Engineer: The target is a histidine triad nucleotide-binding protein from Pseudomonadota.

Target sequence: MSDTQFDANCIFCKIVKGEIPAKKVYEDDYAVVFHDINPQAEVHLLAIPKRHIVSTKELTDAETETIGRVMVAATKAALALGLDDGWRTIINTGRIGRQEVMHLHVHILGGSKVLPAMVKW

Starting binder: SAEAEARRKVVELVDLALRQHLRPEYIRAYARTLLEHLAEKDPRVTPAVIRRLMRVADRMIEEARRQ

Structure prediction before any mutation:
């Protein structure tokens, strides 16, 4: 929708505004990257657009720069935390994808050990 | 009062999180983090205030579970 959209009923929008504190690792004009409050790996980050975009289903050509900036921000944060040997990136979309917060967020999962396999060949 | 303001913020946060169906452990973690952040800015938000307001959050979570 608009590039500056804010939803007062969204926890992640409140984190962007600083109304709910978060352990931020990286921030620029487009994105915030912060630690998940209940991490599922040694390092568990969430990279989010500052605009309220509900999910990847709402992405159009108009959001190309924003989503690109979010992905780059996720990379910068992961490298800043020393994940030089890689990490897993997950974007859950909608009910089937088990998206819990309806503000697009990119999970970064990493640490010193190889992560569990997700799928079989 | 400082406690009344902190209470409003915690209740708003917990209510919002419940409406978004966040799991209880996430709601508790966010509520505590918010209260600790407020205490850093205002010494009138004491450990006793935090304990009381965490009990408010826990009660809200339990009431929502029963529905």
């Amino acid at each position: 929708m608009s590039d500056t959209q804010f939803d007062a009923n969204c926890i992640f929008c409140k984190i962007v505004k600083g109304e709910i504190p978060a352990k931020k690792v990286y921030e620029d004009d487009y994105a915030v990257v912060f630690h998940d409050i209940n991490p599922q790996a040694e390092v568990h980050l969430l990279a989010i657009p500052k605009r309220h975009i509900v999910s990847t289903k709402e992405l159009t050509d108009a959001e190309t720069e924003t989503i690109g900036r979010v992905m780059v921000a996720a990379t910068k944060a992961a490298l800043a935390l020393g994940l030089d040997d890689g990490w897993r990136t997950i974007i859950n979309t909608g009910r089937i994808g088990r998206q819990e917060v309806m503000h697009l967020h990119v999970h970064i999962l990493g640490g010193s050990k190889v992560l569990p396999a997700m799928v079989k060949w | 009062s400082a406690e009344a303001e902190a209470r409003r913020k915690v209740v708003e946060l917990v209510d919002l999180a419940l409406r978004q169906h966040l799991r209880p452990e996430y709601i508790r973690a966010y509520a505590r983090t918010l209260l600790e952040h407020l205490a850093e800015k205002d010494p009138r938000v004491t450990p006793a205030v935090i304990r009381r307001l965490m009990r408010v959050a826990d009660r809200m979570i339990e009431e929502a579970r029963r529905q």

Analyst: All structures and effects on binding here are a model's predictions, presumably reasonable but not measured.

Engineer: What does the mutation A29L do in the binder's second helix?

Analyst: The predicted effect is neutral. Ala29 already rests against the target's Ile37, and leucine extends that contact to Asn38 without evident benefit. The starting design stays.

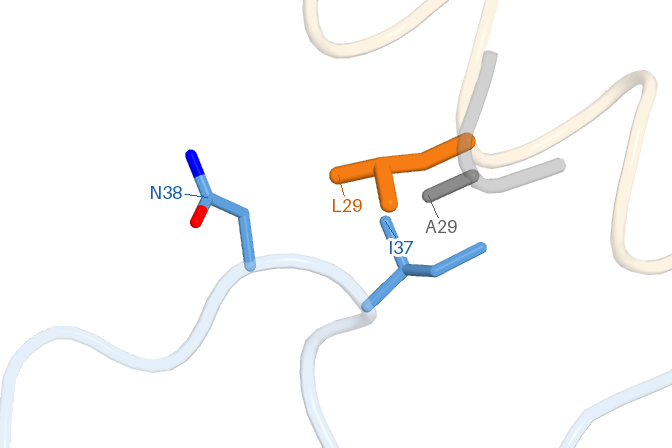
A29L beside target Ile37 and Asn38, with the old side chain gray, the new one orange and target residues blue. These views use one predicted model apiece and draw its polar contacts as dashes; some don't hold up in repeat predictions, and the text doesn't count them.

Engineer: And A17P, in the first helix?

Analyst: That mutant is far less likely to bind, by the model. Ala17 only grazes the target's Ile11, but with proline there is no reliable placement of the binder. Proline lacks a backbone NH and probably disrupts the helix.

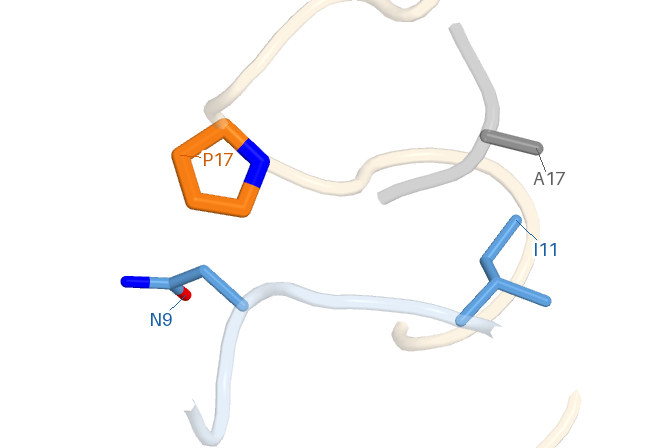
A17P laid onto the earlier design's pose, near target Asn9 and Ile11.

Engineer: What about T33K, in the second helix?

Analyst: It is about level by the score. Lysine lies against the target's Pro21 and Ile37 just as threonine does, presumably using its hydrocarbon stem. Thr33 stays.

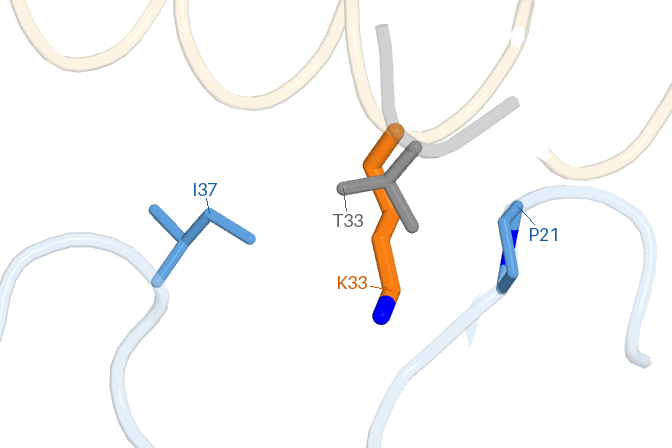
T33K with target Pro21 and Ile37.

Engineer: How does Y26M fare, earlier in that helix?

Analyst: The predicted effect is negligible, so it isn't kept. Tyr26 packs against the target's Ile37 and Asn38, whereas methionine merely brushes Glu100 and Val101. The ring's packing seems dispensable.

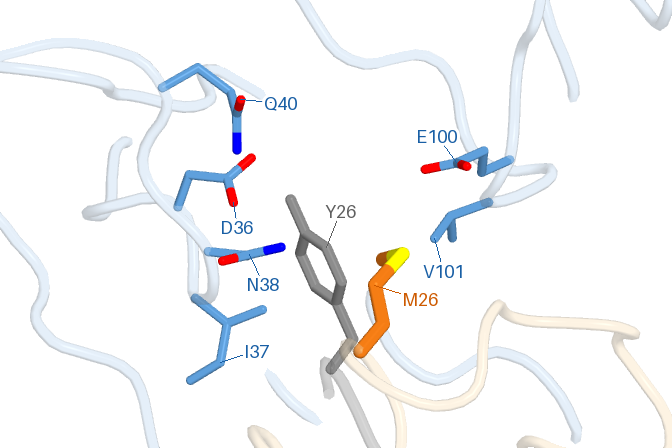
Y26M with target Ile37, Asn38, Glu100 and Val101.

Engineer: Suppose we combine Q20M, in the first helix, with A29L.

Analyst: This mutant is far superior by the score and becomes the best design so far. Gln20 hydrogen-bonds to the backbone of the target's Asn9, while methionine instead packs against Cys10 and Ile11. Leu29 again reaches Asn38. The binder's Leu13 gains the target's Ile11, and its Tyr30 loses Ile15 and Ile20. Since A29L alone is neutral, methionine's nonpolar packing probably drives the gain, at least alongside Leu29.

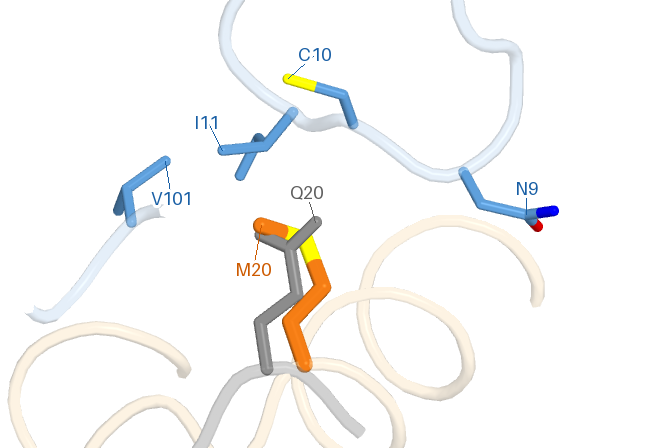
Q20M with target Asn9, Cys10, Ile11 and Val101.

Engineer: With both carried forward, what does R23Y do in the loop between the helices?

Analyst: Its predicted effect is strongly negative. Arg23 forms a salt bridge with the target's Glu100, which tyrosine hardly reaches. An uncharged ring apparently cannot replace that pairing.

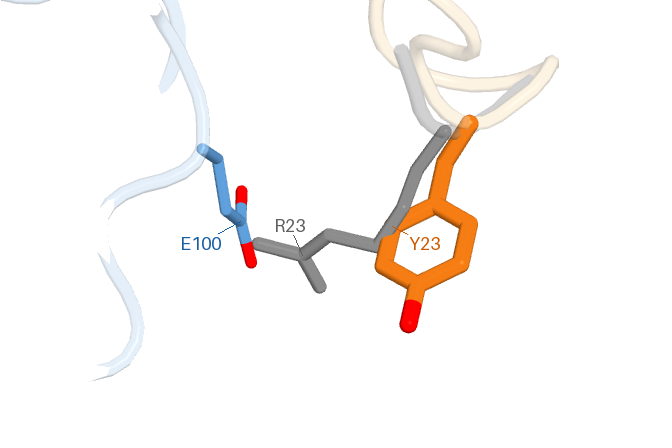
R23Y with target Glu100.

Engineer: What happens with L29M?

Analyst: It is inferior by the score. Both side chains contact the target's Ile37 and Asn38, so the contacts don't explain it. Methionine's greater flexibility may be a cost.

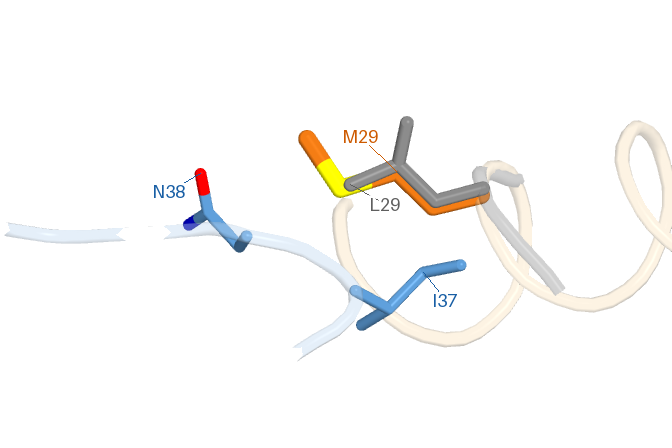
L29M with target Ile37 and Asn38.

Engineer: And L22I, in the binder's loop?

Analyst: By the model, binding becomes much less likely. Leu22 lightly touches the target's Ile11, Glu100 and Val101, while isoleucine settles against Ile11 alone. Branching next to the backbone might distort the loop that carries Arg23, though that is a guess.

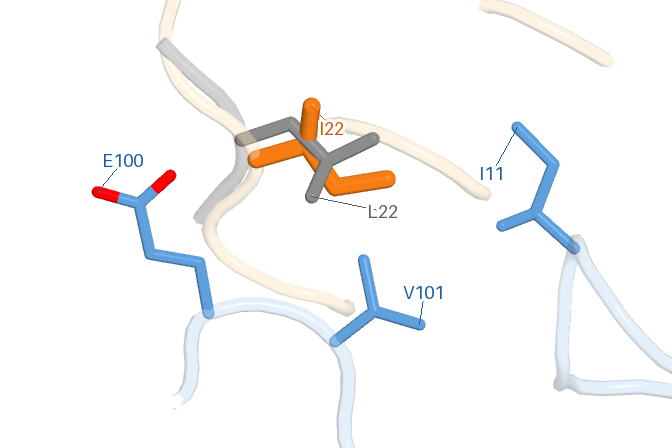
L22I with target Ile11, Glu100 and Val101.

Engineer: How about L13M and L34M together, one in each helix?

Analyst: The predicted effect is negative. Leu13 contacts the target's Ile11 and Ile20, and methionine keeps only Ile20. At binder position 34, methionine retains the target's Pro21 and adds Ile20. Neither mutation appears alone, so the loss can't be assigned.

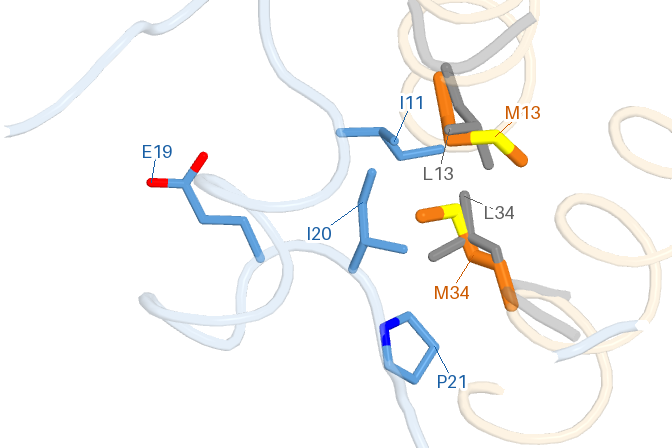
L13M and L34M with target Ile11, Ile20 and Pro21.

Engineer: What does L29Q give?

Analyst: A mutant less likely to bind, by the model. Glutamine keeps leucine's contact with the target's Ile37 but loses Asn38. Alanine lacks that contact too, at no earlier cost, so a flexible, polar side chain beside Ile37 may be the real problem.

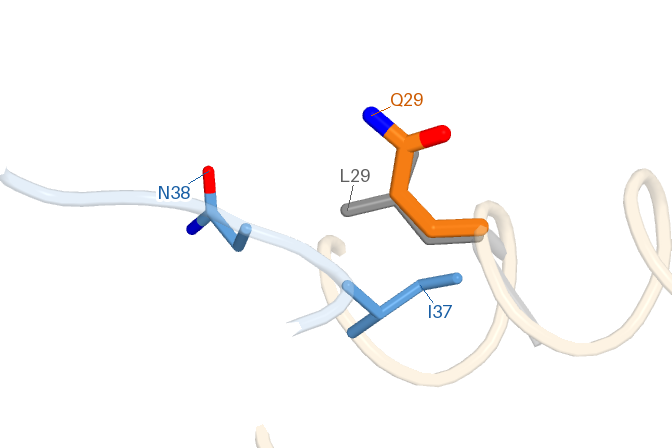
L29Q with target Ile37 and Asn38.

Engineer: And M20N paired with T33L?

Analyst: The pair is far inferior by the score. Asparagine gives up methionine's packing on the target's Cys10 and Ile11 for a hydrogen bond to the Asn9 backbone. Thr33 now touches only the target's Ile37, and leucine adds Pro21. The binder's Tyr30 also regains the target's Ile15 and Ile20. This resembles the starting arrangement, which casts suspicion on M20N, but the two mutations aren't separated.

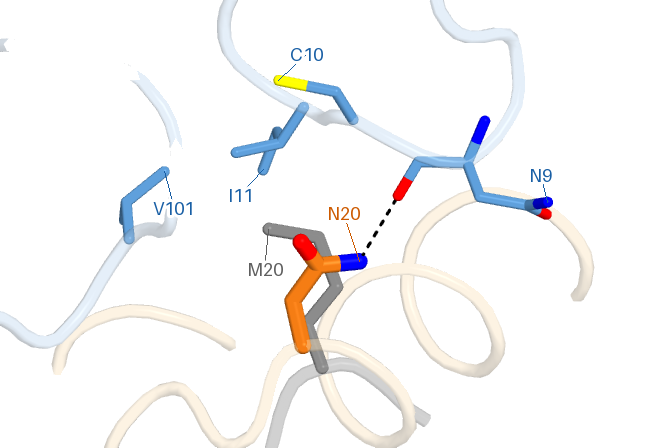
M20N with target Asn9, Cys10, Ile11 and Val101.

Engineer: What if we shorten a side chain with L13V?

Analyst: The score is essentially unchanged, so Leu13 stays. Valine holds the target's Ile20 but loses Ile11. Meanwhile the binder's Tyr30 picks up Ile20 and its Thr33 leaves Ile37. Reaching Ile11 from position 13 seems optional.

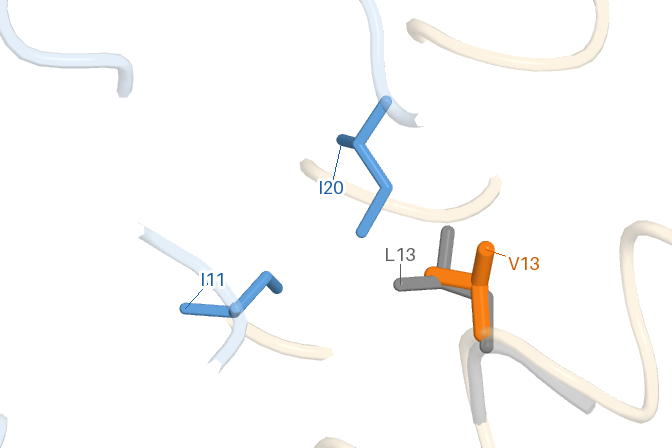
L13V with target Ile11 and Ile20.

Engineer: How do R23E and Y26F do together?

Analyst: They make binding far less likely, by the model. Glu23 loses the salt bridge to the target's Glu100 and makes no lasting contact. Phe26 keeps tyrosine's contact with the target's Asn38 but not Ile37. Repulsion between the glutamates is plausible, though Y26F may contribute.

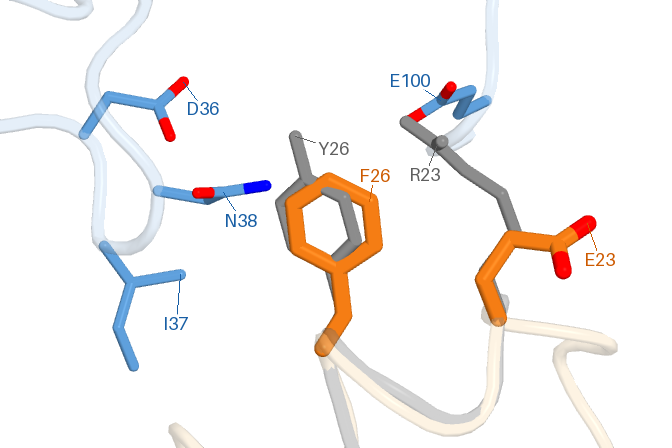
R23E and Y26F with target Ile37, Asn38 and Glu100.

Engineer: What about R23N by itself?

Analyst: The predicted effect is large and negative. Short, neutral asparagine scarcely meets the target's Glu100, and the salt bridge is gone. The binder's Leu22 moves onto the target's Ile11 as its Leu16 comes off. Every replacement of Arg23 fits a need for positive charge there.

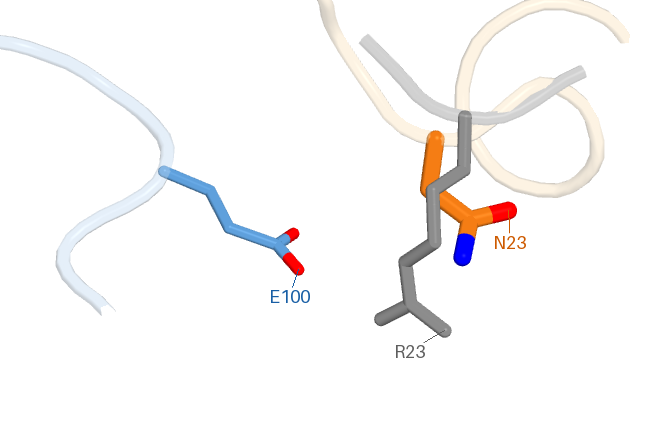
R23N with target Glu100.

Engineer: And Y26V?

Analyst: It is superior by the score, making it the best design so far. Valine only skims the target's Ile37 and Asn38, where tyrosine packs, and the binder's Tyr30 gains the target's Ile20. The contacts don't clearly explain the gain. Perhaps a compact side chain lets the helix sit better, since simply losing the ring with Y26M was neutral in the starting design.

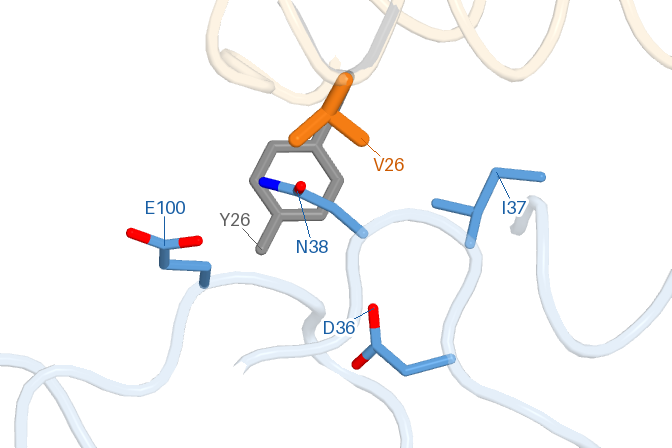
Y26V with target Asp36, Ile37, Asn38 and Glu100.

Engineer: Keeping Val26, what does T33Q do?

Analyst: The predicted effect is positive, and this is now the best design so far. Thr33 contacts only the target's Ile37. Glutamine packs against both Ile37 and Pro21 and hydrogen-bonds to the Pro21 backbone, although the binder's Tyr30 loses the target's Ile20. Lysine made the same packing contacts earlier without benefit, so the hydrogen bond may be what counts.

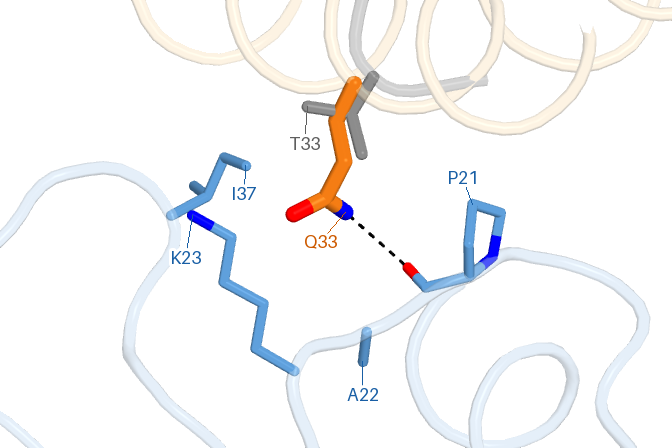
T33Q with target Pro21, Ala22, Lys23 and Ile37.

Engineer: On that design, how does Y30M fare?

Analyst: By the model, it is less likely to bind. Tyrosine and methionine both contact the target's Ile11 and Ile37, so the partners offer no explanation. A broad, rigid ring may fill that space better.

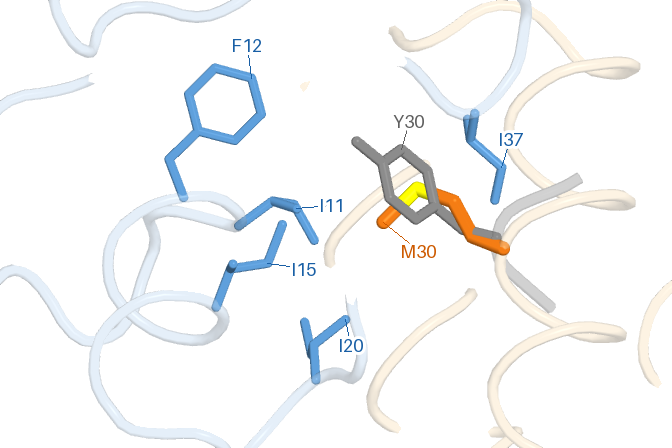
Y30M with target Ile11, Phe12, Ile15, Ile20 and Ile37.

Engineer: And M20E?

Analyst: That mutant is inferior by the score. Glutamate keeps methionine's contact with the target's Cys10 but loses Ile11. A charge probably suits this nonpolar patch poorly, consistent with methionine's advantage over glutamine.

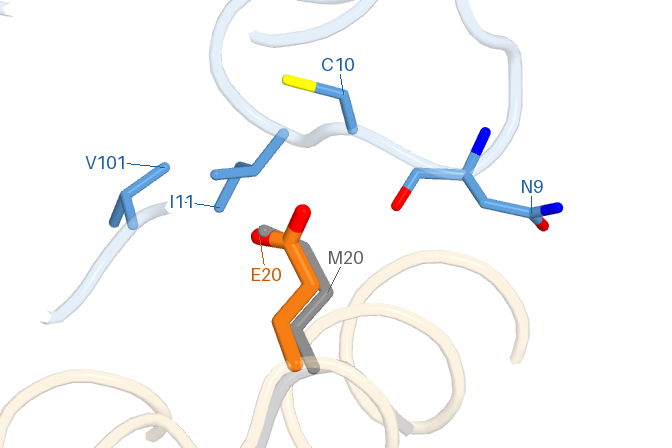
M20E with target Asn9, Cys10, Ile11 and Val101.

Engineer: Which design comes out best overall?

Analyst: The one carrying Q20M, Y26V, A29L and T33Q. It is far superior to the start by the score, and its interface is predicted with confidence.

Final binder: SAEAEARRKVVELVDLALRMHLRPEVIRLYARQLLEHLAEKDPRVTPAVIRRLMRVADRMIEEARRQ

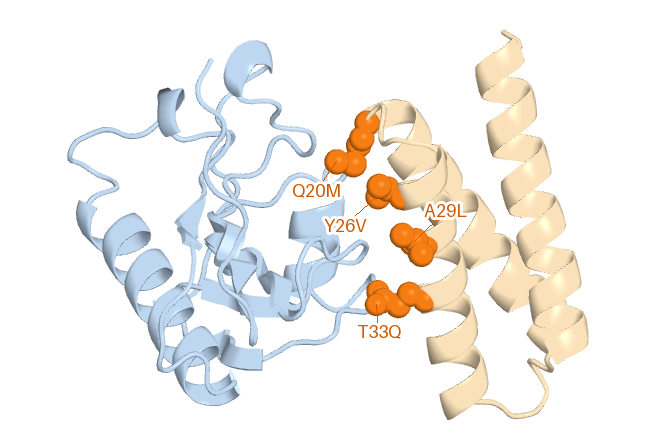
The whole final complex, with the target pale blue, the binder pale orange and side chains that differ from the start as orange spheres.

Engineer: So what does this target want from a binder?

Analyst: The predictions favor nonpolar packing around the target's Ile11, Pro21 and Ile37, supported by a few polar contacts. In the binder's first helix, they favor methionine at 20 against the target's Cys10 and Ile11, and leucine or valine at 13 against its Ile20. In the loop, they favor Leu22 and Arg23, the latter paired with the target's Glu100.

In the second helix, they favor a compact Val26, Leu29 against the target's Ile37 and Asn38, an aromatic Tyr30 touching its Ile11 and Ile37, and Gln33 hydrogen-bonded to its Pro21 backbone. The binder's Leu34 and His37 also cover Pro21, and its Leu16 and Arg19 meet the target's Asn9, though none of these four is varied alone.

The predictions argue against proline at binder position 17, polar or acidic side chains at 20, isoleucine at 22, losing the positive charge at 23, methionine or glutamine at 29, and methionine at 30.